Researcher: The target is sulfurtransferase complex subunit TusB from a Candidatus Bathyarchaeota archaeon: MLLVVLGSGEEGERDALLEMIGRGTLLLLVHGACKFAADEGFREEARRRGVKLFALREDLEEGGLLDQKIDCVEVVDYDGWVRLLEGCESVFSWL

The starting antibody Fv, numbered sequentially along each chain, is: VH: QVQLQESGPGLVAPSQSLSITCTVSGFSLTRLSVNWVRQPPGKGLEWLGMITFFGKTSYNSALKSRLSISKDNSKSQVFLKMNSLHTDDTARYYCARVRKLVTDYWGQGTTVTVSS VL: DIVLTQSPASLSASVGETVTITCRASGNVGILFAWYQQKQGKSPQLLVYYVDKLADGVPSRFSGSGSGTQYSLKINSLQPDDFGSYYCQHYYGNIYTFGGGTKLEIK

The predicted pose of the binder on its target:
Amino acid sequence: MLLVVLGSGEEGERDALLEMIGRGTLLLLVHGACKFAADEGFREEARRRGVKLFALREDLEEGGLLDQKIDCVEVVDYDGWVRLLEGCESVFSWL
Amino acid sequence: QVQLQESGPGLVAPSQSLSITCTVSGFSLTRLSVNWVRQPPGKGLEWLGMITFFGKTSYNSALKSRLSISKDNSKSQVFLKMNSLHTDDTARYYCARVRKLVTDYWGQGTTVTVSS
Amino acid sequence: DIVLTQSPASLSASVGETVTITCRASGNVGILFAWYQQKQGKSPQLLVYYVDKLADGVPSRFSGSGSGTQYSLKINSLQPDDFGSYYCQHYYGNIYTFGGGTKLEIK
Repeated sequence: MLLVVLGSGEEGERDALLEMIGRGTLLLLVHGACKFAADEGFREEARRRGVKLFALREDLEEGGLLDQKIDCVEVVDYDGWVRLLEGCESVFSWL
Repeated sequence: QVQLQESGPGLVAPSQSLSITCTVSGFSLTRLSVNWVRQPPGKGLEWLGMITFFGKTSYNSALKSRLSISKDNSKSQVFLKMNSLHTDDTARYYCARVRKLVTDYWGQGTTVTVSS
Repeated sequence: DIVLTQSPASLSASVGETVTITCRASGNVGILFAWYQQKQGKSPQLLVYYVDKLADGVPSRFSGSGSGTQYSLKINSLQPDDFGSYYCQHYYGNIYTFGGGTKLEIK
């Protein structure tokens, strides 16, 4: 199981990363990337590739995004982030 | 078990290049990343750069123009190259394993002295 | 780049005392924050990771804490084996950064 932590808000970097991952990947959105949790096209492509999406609650709050309907994205807090890090064999970050 | 071992030139002249090899065992470079860190005599730790398990590199911004990190997964080796050496580059150089974004195992380090 | 300012640079304390070492970050670094211990002539060793998690074999008299821009390492009931140097470290923007270090000397 691979955990990828994406923090960059750049669509080009997001898309490049998404091309490299698939089934068996957990993708956690933090920092500027948390805005992608509200992007329907991005969520659909992640689902198509078998990638499971997470977003950090603290960053969604900071970005004013908690009020949005975010289907198929699991919201986690800092304790949830630690659990993801500990539960995966491999971790990569693109912050 | 997990081991990292640095092998370097010992003494290098100013303006030349430094090459250090980190040989790892007990884990695979296809699964875990490696950091490079140096420590000048009597001074603190300075992060130099990292190579991820899939080959992406990142570098200390102040040193980036002089650094290159590469690896050979099949030989379990990571390579550090630093160009245009100054005497201030005299330090003990470490490679260290990164697991789940944490630097958890360090090599013993190798001392490099930059002197005429 | 986020800068870590570690204080104090050096500290003398007696066995049995409690000491606190602090790190201030120039920006919010979240949970990817660690502390390392380095004894004289040895490689650094991981002490605390993810802010407050103790590495394997680290005594419970050590504790990490902090959030946002301020982080601390506390050593309760100081022992002779605890002297050496301590470094904070964070990971942000694909960059690892160390604090300047604290040299802990036993009185």

Modeller: All the structures and binding outcomes we discuss are computed predictions, not measurements.

Researcher: The first trial pairs VH Leu101→Phe with VL Tyr50→Leu. What happens?

Modeller: Predicted binding is far weaker, so the starting design remains our reference. There, VH Leu101 rests against target Val91 and Ser93, and VL Tyr50 against target Leu85. With one enlarged and the other trimmed, the antibody cannot be placed reliably, and either replacement could be responsible.

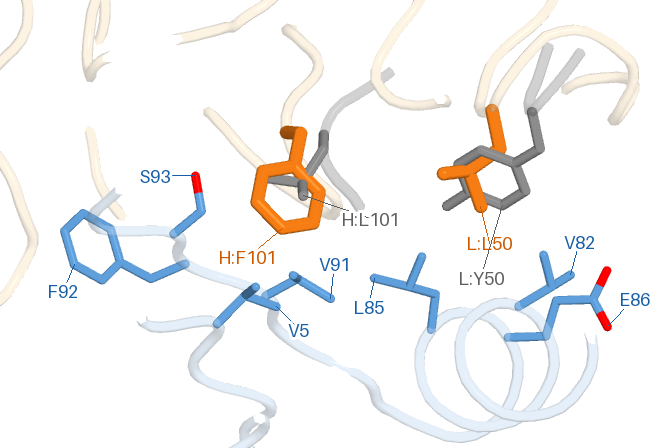
VH Leu101→Phe and VL Tyr50→Leu, with old side chains gray, new ones orange, and target residues including Leu85, Val91 and Ser93 blue. Throughout, dashed lines are the polar contacts of just the one model drawn; the text follows the consensus of the predictions, so the two can differ.

Researcher: What about VH Lys56→Leu alone?

Modeller: It gives much weaker predicted binding and is dropped. The lysine lies against target Trp94, while the leucine variant has no dependable bound structure. A long, flexible, charged side chain may suit that ring better than a short, branched one.

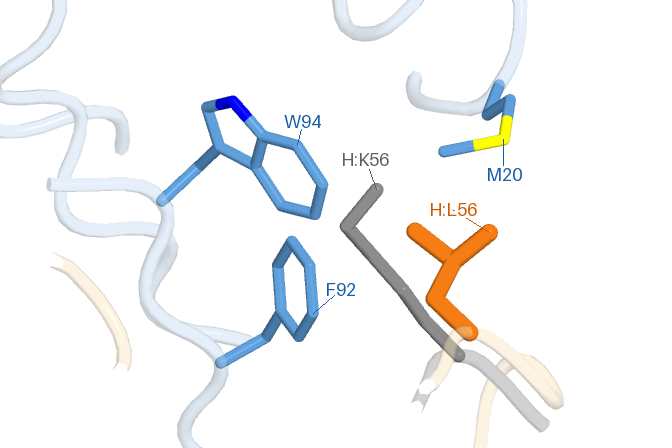
VH Lys56→Leu beside target Met20, Phe92 and Trp94.

Researcher: And VL Gly30→Arg?

Modeller: Predicted binding is stronger, and this becomes the reference. The glycine, in CDR-L1, only grazes target Tyr78. Arginine lies against target His31, Tyr78 and Trp81 and forms salt bridges with Asp59 and Glu62. It probably suits this patch because its long stem can cover aromatic rings while its positive tip reaches the acids.

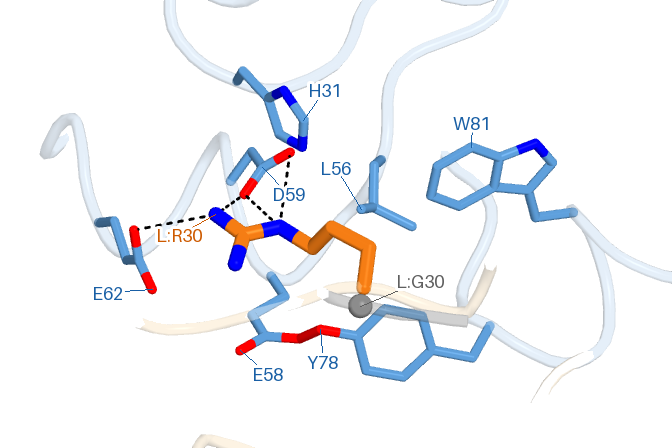
VL Gly30→Arg with target His31, Asp59, Glu62, Tyr78 and Trp81.

Researcher: How does VL Arg30→Asn compare?

Modeller: Binding is predicted to be weaker, so arginine stays. Asparagine still meets target Trp81 but loses His31, Tyr78 and the salt bridges, which suggests that reach and charge matter here beyond mere polarity.

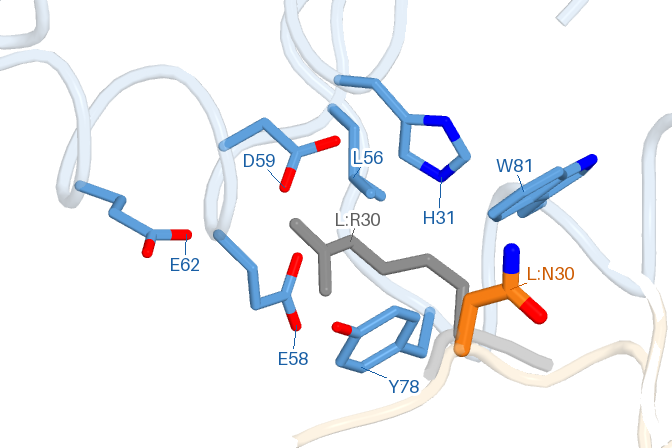
VL Arg30→Asn with target His31, Asp59, Glu62, Tyr78 and Trp81.

Researcher: What does VH Lys56→Arg do?

Modeller: Predicted binding is essentially unchanged, and the reference keeps lysine. Arginine preserves the contact with target Trp94, and VH Phe53 picks up target Ser90. Set beside the leucine result, this suggests that either long, positive side chain will serve.

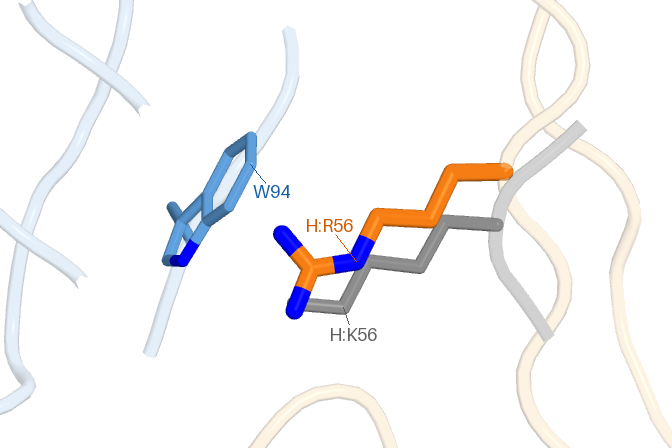
VH Lys56→Arg beside target Trp94.

Researcher: Suppose VH Phe54→Leu, VL Gly93→Ser and VL Tyr96→Trp come together.

Modeller: Then predicted binding is far weaker, and none is kept. In the reference, VH Phe54 leans on target Phe92, VL Gly93 brushes target Leu95, and VL Tyr96 has no lasting target contact. The variant yields no trustworthy arrangement, so contacts cannot identify the cause.

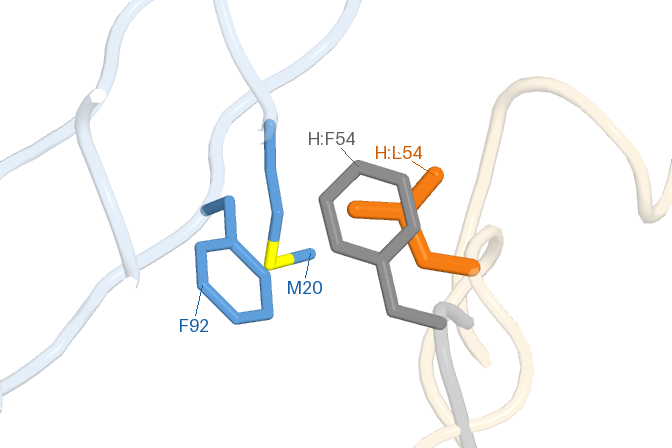
VH Phe54→Leu near target Met20 and Phe92.

Researcher: What about VH Phe54→Thr with VL Leu32→Arg?

Modeller: Far weaker predicted binding again leaves the reference in place. VH Phe54 meets target Phe92 and VL Leu32 meets target Trp81, but their successors cannot be located with confidence. A small polar group at one site or a charge at the other might spoil this hydrophobic packing.

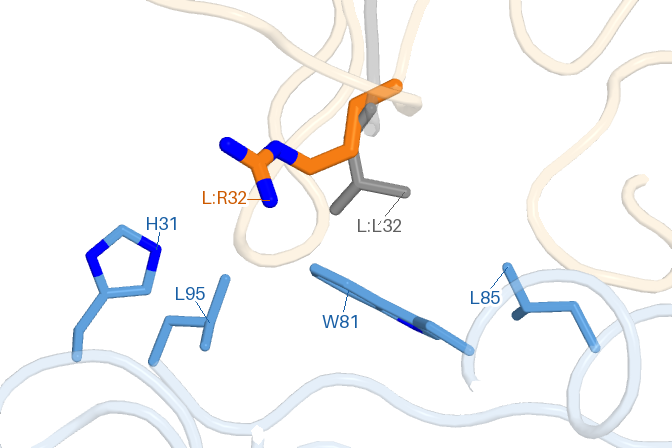
VL Leu32→Arg among target His31, Trp81, Leu85 and Leu95.

Researcher: And VL Ile31→Leu with VL Tyr49→His?

Modeller: The pair makes predicted binding much weaker and is discarded. VL Ile31 fits against target Tyr78, Trp81 and Val82, while the framework residue VL Tyr49 only skims target Glu86. Isoleucine's branching may matter, but with no reliable complex and both changed at once, that is a guess.

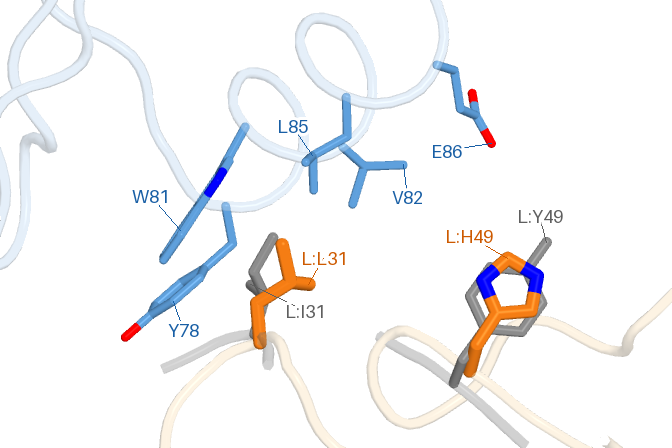
VL Ile31→Leu and VL Tyr49→His with target Tyr78, Trp81, Val82 and Glu86.

Researcher: How do VL Ile31→Tyr and VL Tyr91→Trp fare?

Modeller: Predicted binding is far weaker, so the reference stands. The trial alters that same isoleucine along with VL Tyr91, which hydrogen-bonds to target Ser93 and lies against it and Leu95. Both newcomers are bulkier and might crowd the interface, though no credible bound structure emerges to show it.

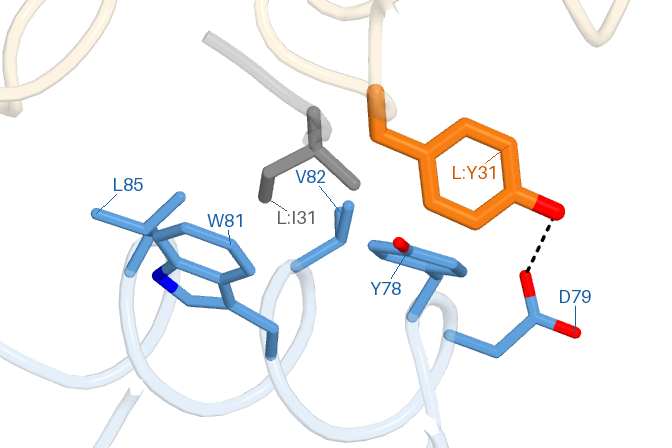
VL Ile31→Tyr near target Tyr78, Trp81 and Val82.

Researcher: What follows from VL Tyr50→Asn alone?

Modeller: Much weaker predicted binding, and tyrosine is retained. Its ring, in CDR-L2, covers Val82 and Leu85 on a target helix. The asparagine variant has no well-defined placement, plausibly because a small amide cannot cover those hydrophobic side chains.

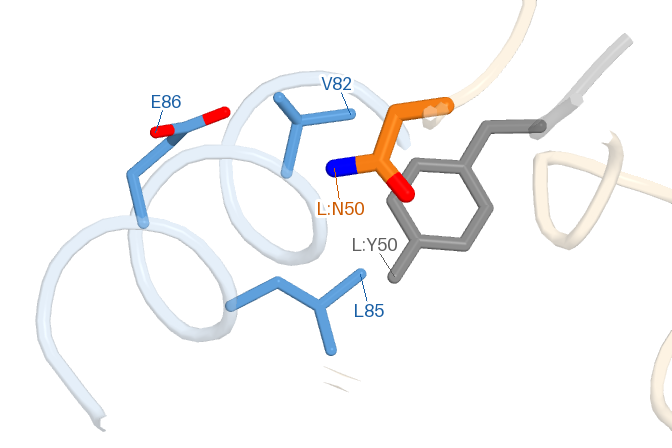
VL Tyr50→Asn beside target Val82, Leu85 and Glu86.

Researcher: What about VH Thr52→Ser with VL Asn94→Lys?

Modeller: Together they give stronger predicted binding, and both enter the reference. Serine keeps threonine's contact with target Phe92. Lysine gives up asparagine's hydrogen bond to the backbone of target Leu95 and only brushes Glu13, Trp94 and Leu95. Elsewhere, VH Arg31 gains a salt bridge with target Glu89, and VH Leu101 reaches target Leu85. The benefit may be indirect, and neither replacement can claim it alone.

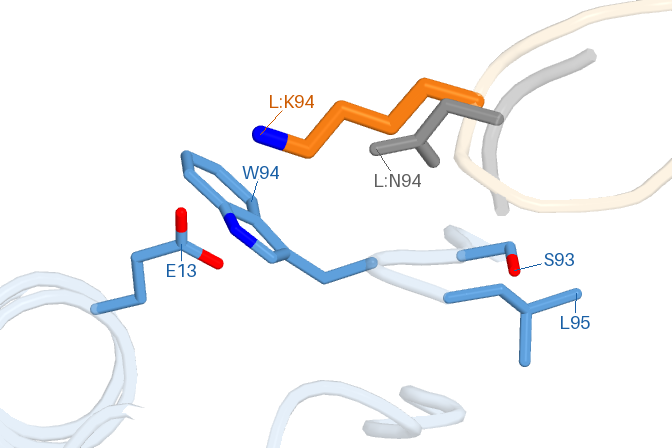
VL Asn94→Lys with target Glu13, Ser93, Trp94 and Leu95.

Researcher: And VH Phe54→Leu, VL Lys53→Arg and VL Tyr91→Ser together?

Modeller: Binding is predicted to be stronger, so all three carry forward. VH Leu54 still meets target Phe92. Where VL Lys53 hardly reached target Val82, arginine rests on it and forms a salt bridge with Glu86. VL Ser91 loses tyrosine's contact with target Ser93 and just grazes Leu95.

Nearby, VL Tyr92 trades packing against target His31 for a hydrogen bond to it and gains target Leu95. VH Phe53 gains target Val91, while VL Arg30 loses its bridge to target Glu62. The new salt bridge is a plausible contributor, but it is not tested separately.

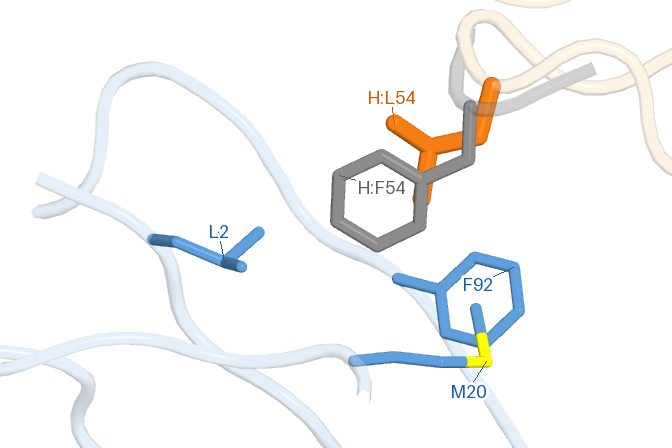
VH Phe54→Leu near target Leu2, Met20 and Phe92.

Researcher: What happens with VH Leu54→Phe, VL Arg30→Gly and VL Phe33→Leu?

Modeller: Predicted binding becomes far weaker, and the reference holds. Glycine loses the contact with target His31 and the bridge to Asp59, and scarcely reaches Tyr78 and Trp81. VH Phe54 adds target Met20, and VL Tyr92 settles against target Val30, His31 and Trp81, while VH Phe53 loses target Val91. VL position 33 makes no persistent target contact either way. Losing arginine is the likeliest cause, given the single replacements at that site.

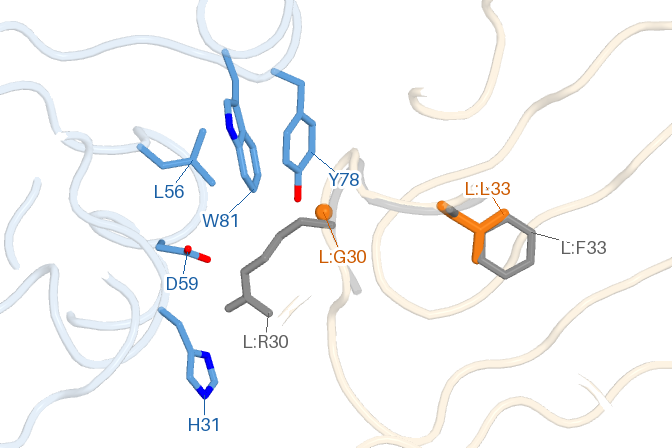
VL Arg30→Gly and VL Phe33→Leu with target His31, Asp59, Tyr78 and Trp81.

Researcher: How about VH Lys100→Arg with VL Tyr96→Trp?

Modeller: Stronger predicted binding makes this the reference. Like lysine, the CDR-H3 arginine hydrogen-bonds to the backbone of target Leu85, Glu86 and Cys88 and lies against Leu85 and Val91, but it also packs against Glu86. Its broad guanidinium group may suit the carbonyls at this helix end. VL position 96 still has no regular target contact, and VL Tyr92 loses its hydrogen bond to target His31. The contacts point toward arginine, though tryptophan could help indirectly.

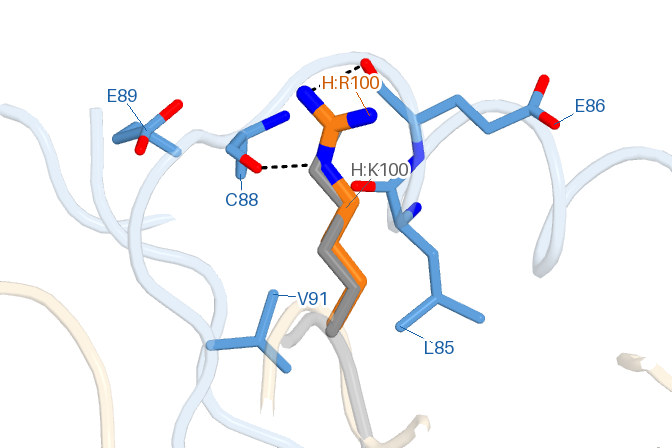
VH Lys100→Arg with target Leu85, Glu86, Cys88 and Val91.

Researcher: And VH Leu101→Phe with VL Leu32→Ile?

Modeller: Predicted binding is much weaker, so neither is kept. Phenylalanine retains target Leu85 and Val91 but exchanges Ser93 for Val5, and neighboring VH Arg100 loses target Val91. Isoleucine still meets target Trp81. New hydrogen bonds, from VL Arg30 to target His31 and from the VL Tyr92 backbone to target Ser93, do not compensate. Both trials containing VH Phe101 fare badly, hinting that the ring is too bulky, but neither isolates it.

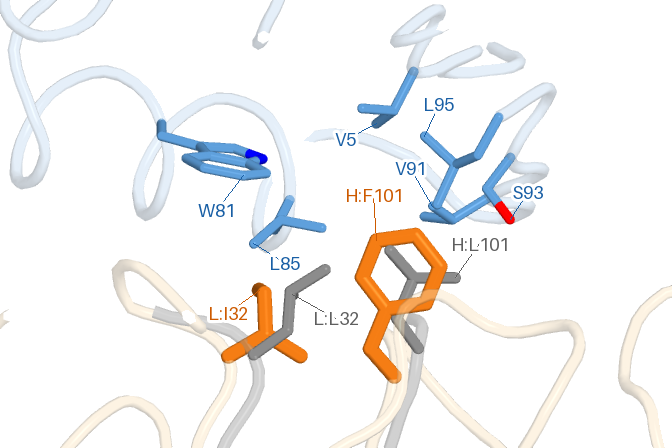
VH Leu101→Phe and VL Leu32→Ile with target Val5, Trp81, Leu85, Val91 and Ser93.

Researcher: Which design is best overall?

Modeller: The current reference, whose predicted binding is far stronger than the starting design's and whose modelled interface is confident. It carries VH Thr52→Ser, Phe54→Leu and Lys100→Arg, plus VL Gly30→Arg, Lys53→Arg, Tyr91→Ser, Asn94→Lys and Tyr96→Trp. VH Leu54 and VL Trp96 also appear in a rejected trial, so a poor combination need not condemn each member.

Its sequence is: VH: QVQLQESGPGLVAPSQSLSITCTVSGFSLTRLSVNWVRQPPGKGLEWLGMISFLGKTSYNSALKSRLSISKDNSKSQVFLKMNSLHTDDTARYYCARVRRLVTDYWGQGTTVTVSS VL: DIVLTQSPASLSASVGETVTITCRASGNVRILFAWYQQKQGKSPQLLVYYVDRLADGVPSRFSGSGSGTQYSLKINSLQPDDFGSYYCQHSYGKIWTFGGGTKLEIK

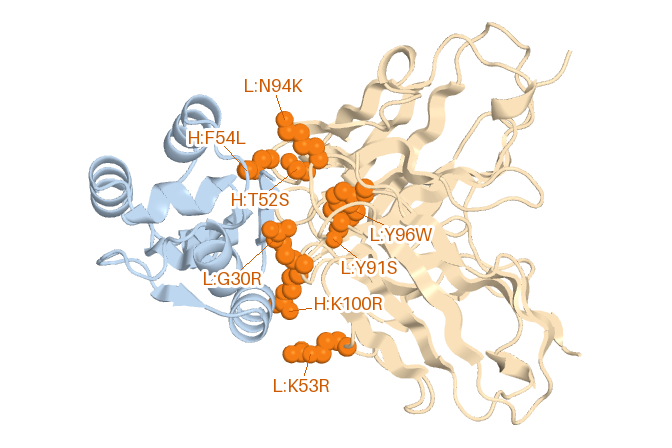
The whole final complex, with the target pale blue, the binder pale orange and side chains that differ from the start as orange spheres.

Researcher: So what does this target want from a binder?

Modeller: The predictions favor long, positive side chains around a hydrophobic center. The clearest case is VL Arg30, spanning target His31, Tyr78 and Trp81 and pairing with Asp59. VL Arg53 at target Glu86 and VH Arg100 at the backbone ending that helix fit the pattern, though each arrives with other replacements.

In the center, they favor aliphatic VL Ile31 and Leu32 against target Trp81, aromatic VL Tyr50 over target Val82 and Leu85, and VH Leu101 against target Leu85, Val91 and Ser93. VH Ser52, Phe53, Leu54 and Lys56 gather around target Phe92.

They disfavor glycine or asparagine at VL 30, asparagine at VL 50 and leucine at VH 56. More tentatively, since the evidence comes from combined replacements, they argue against a ring at VH 101 and against reshaping or charging the aliphatic pair at VL 31 and 32.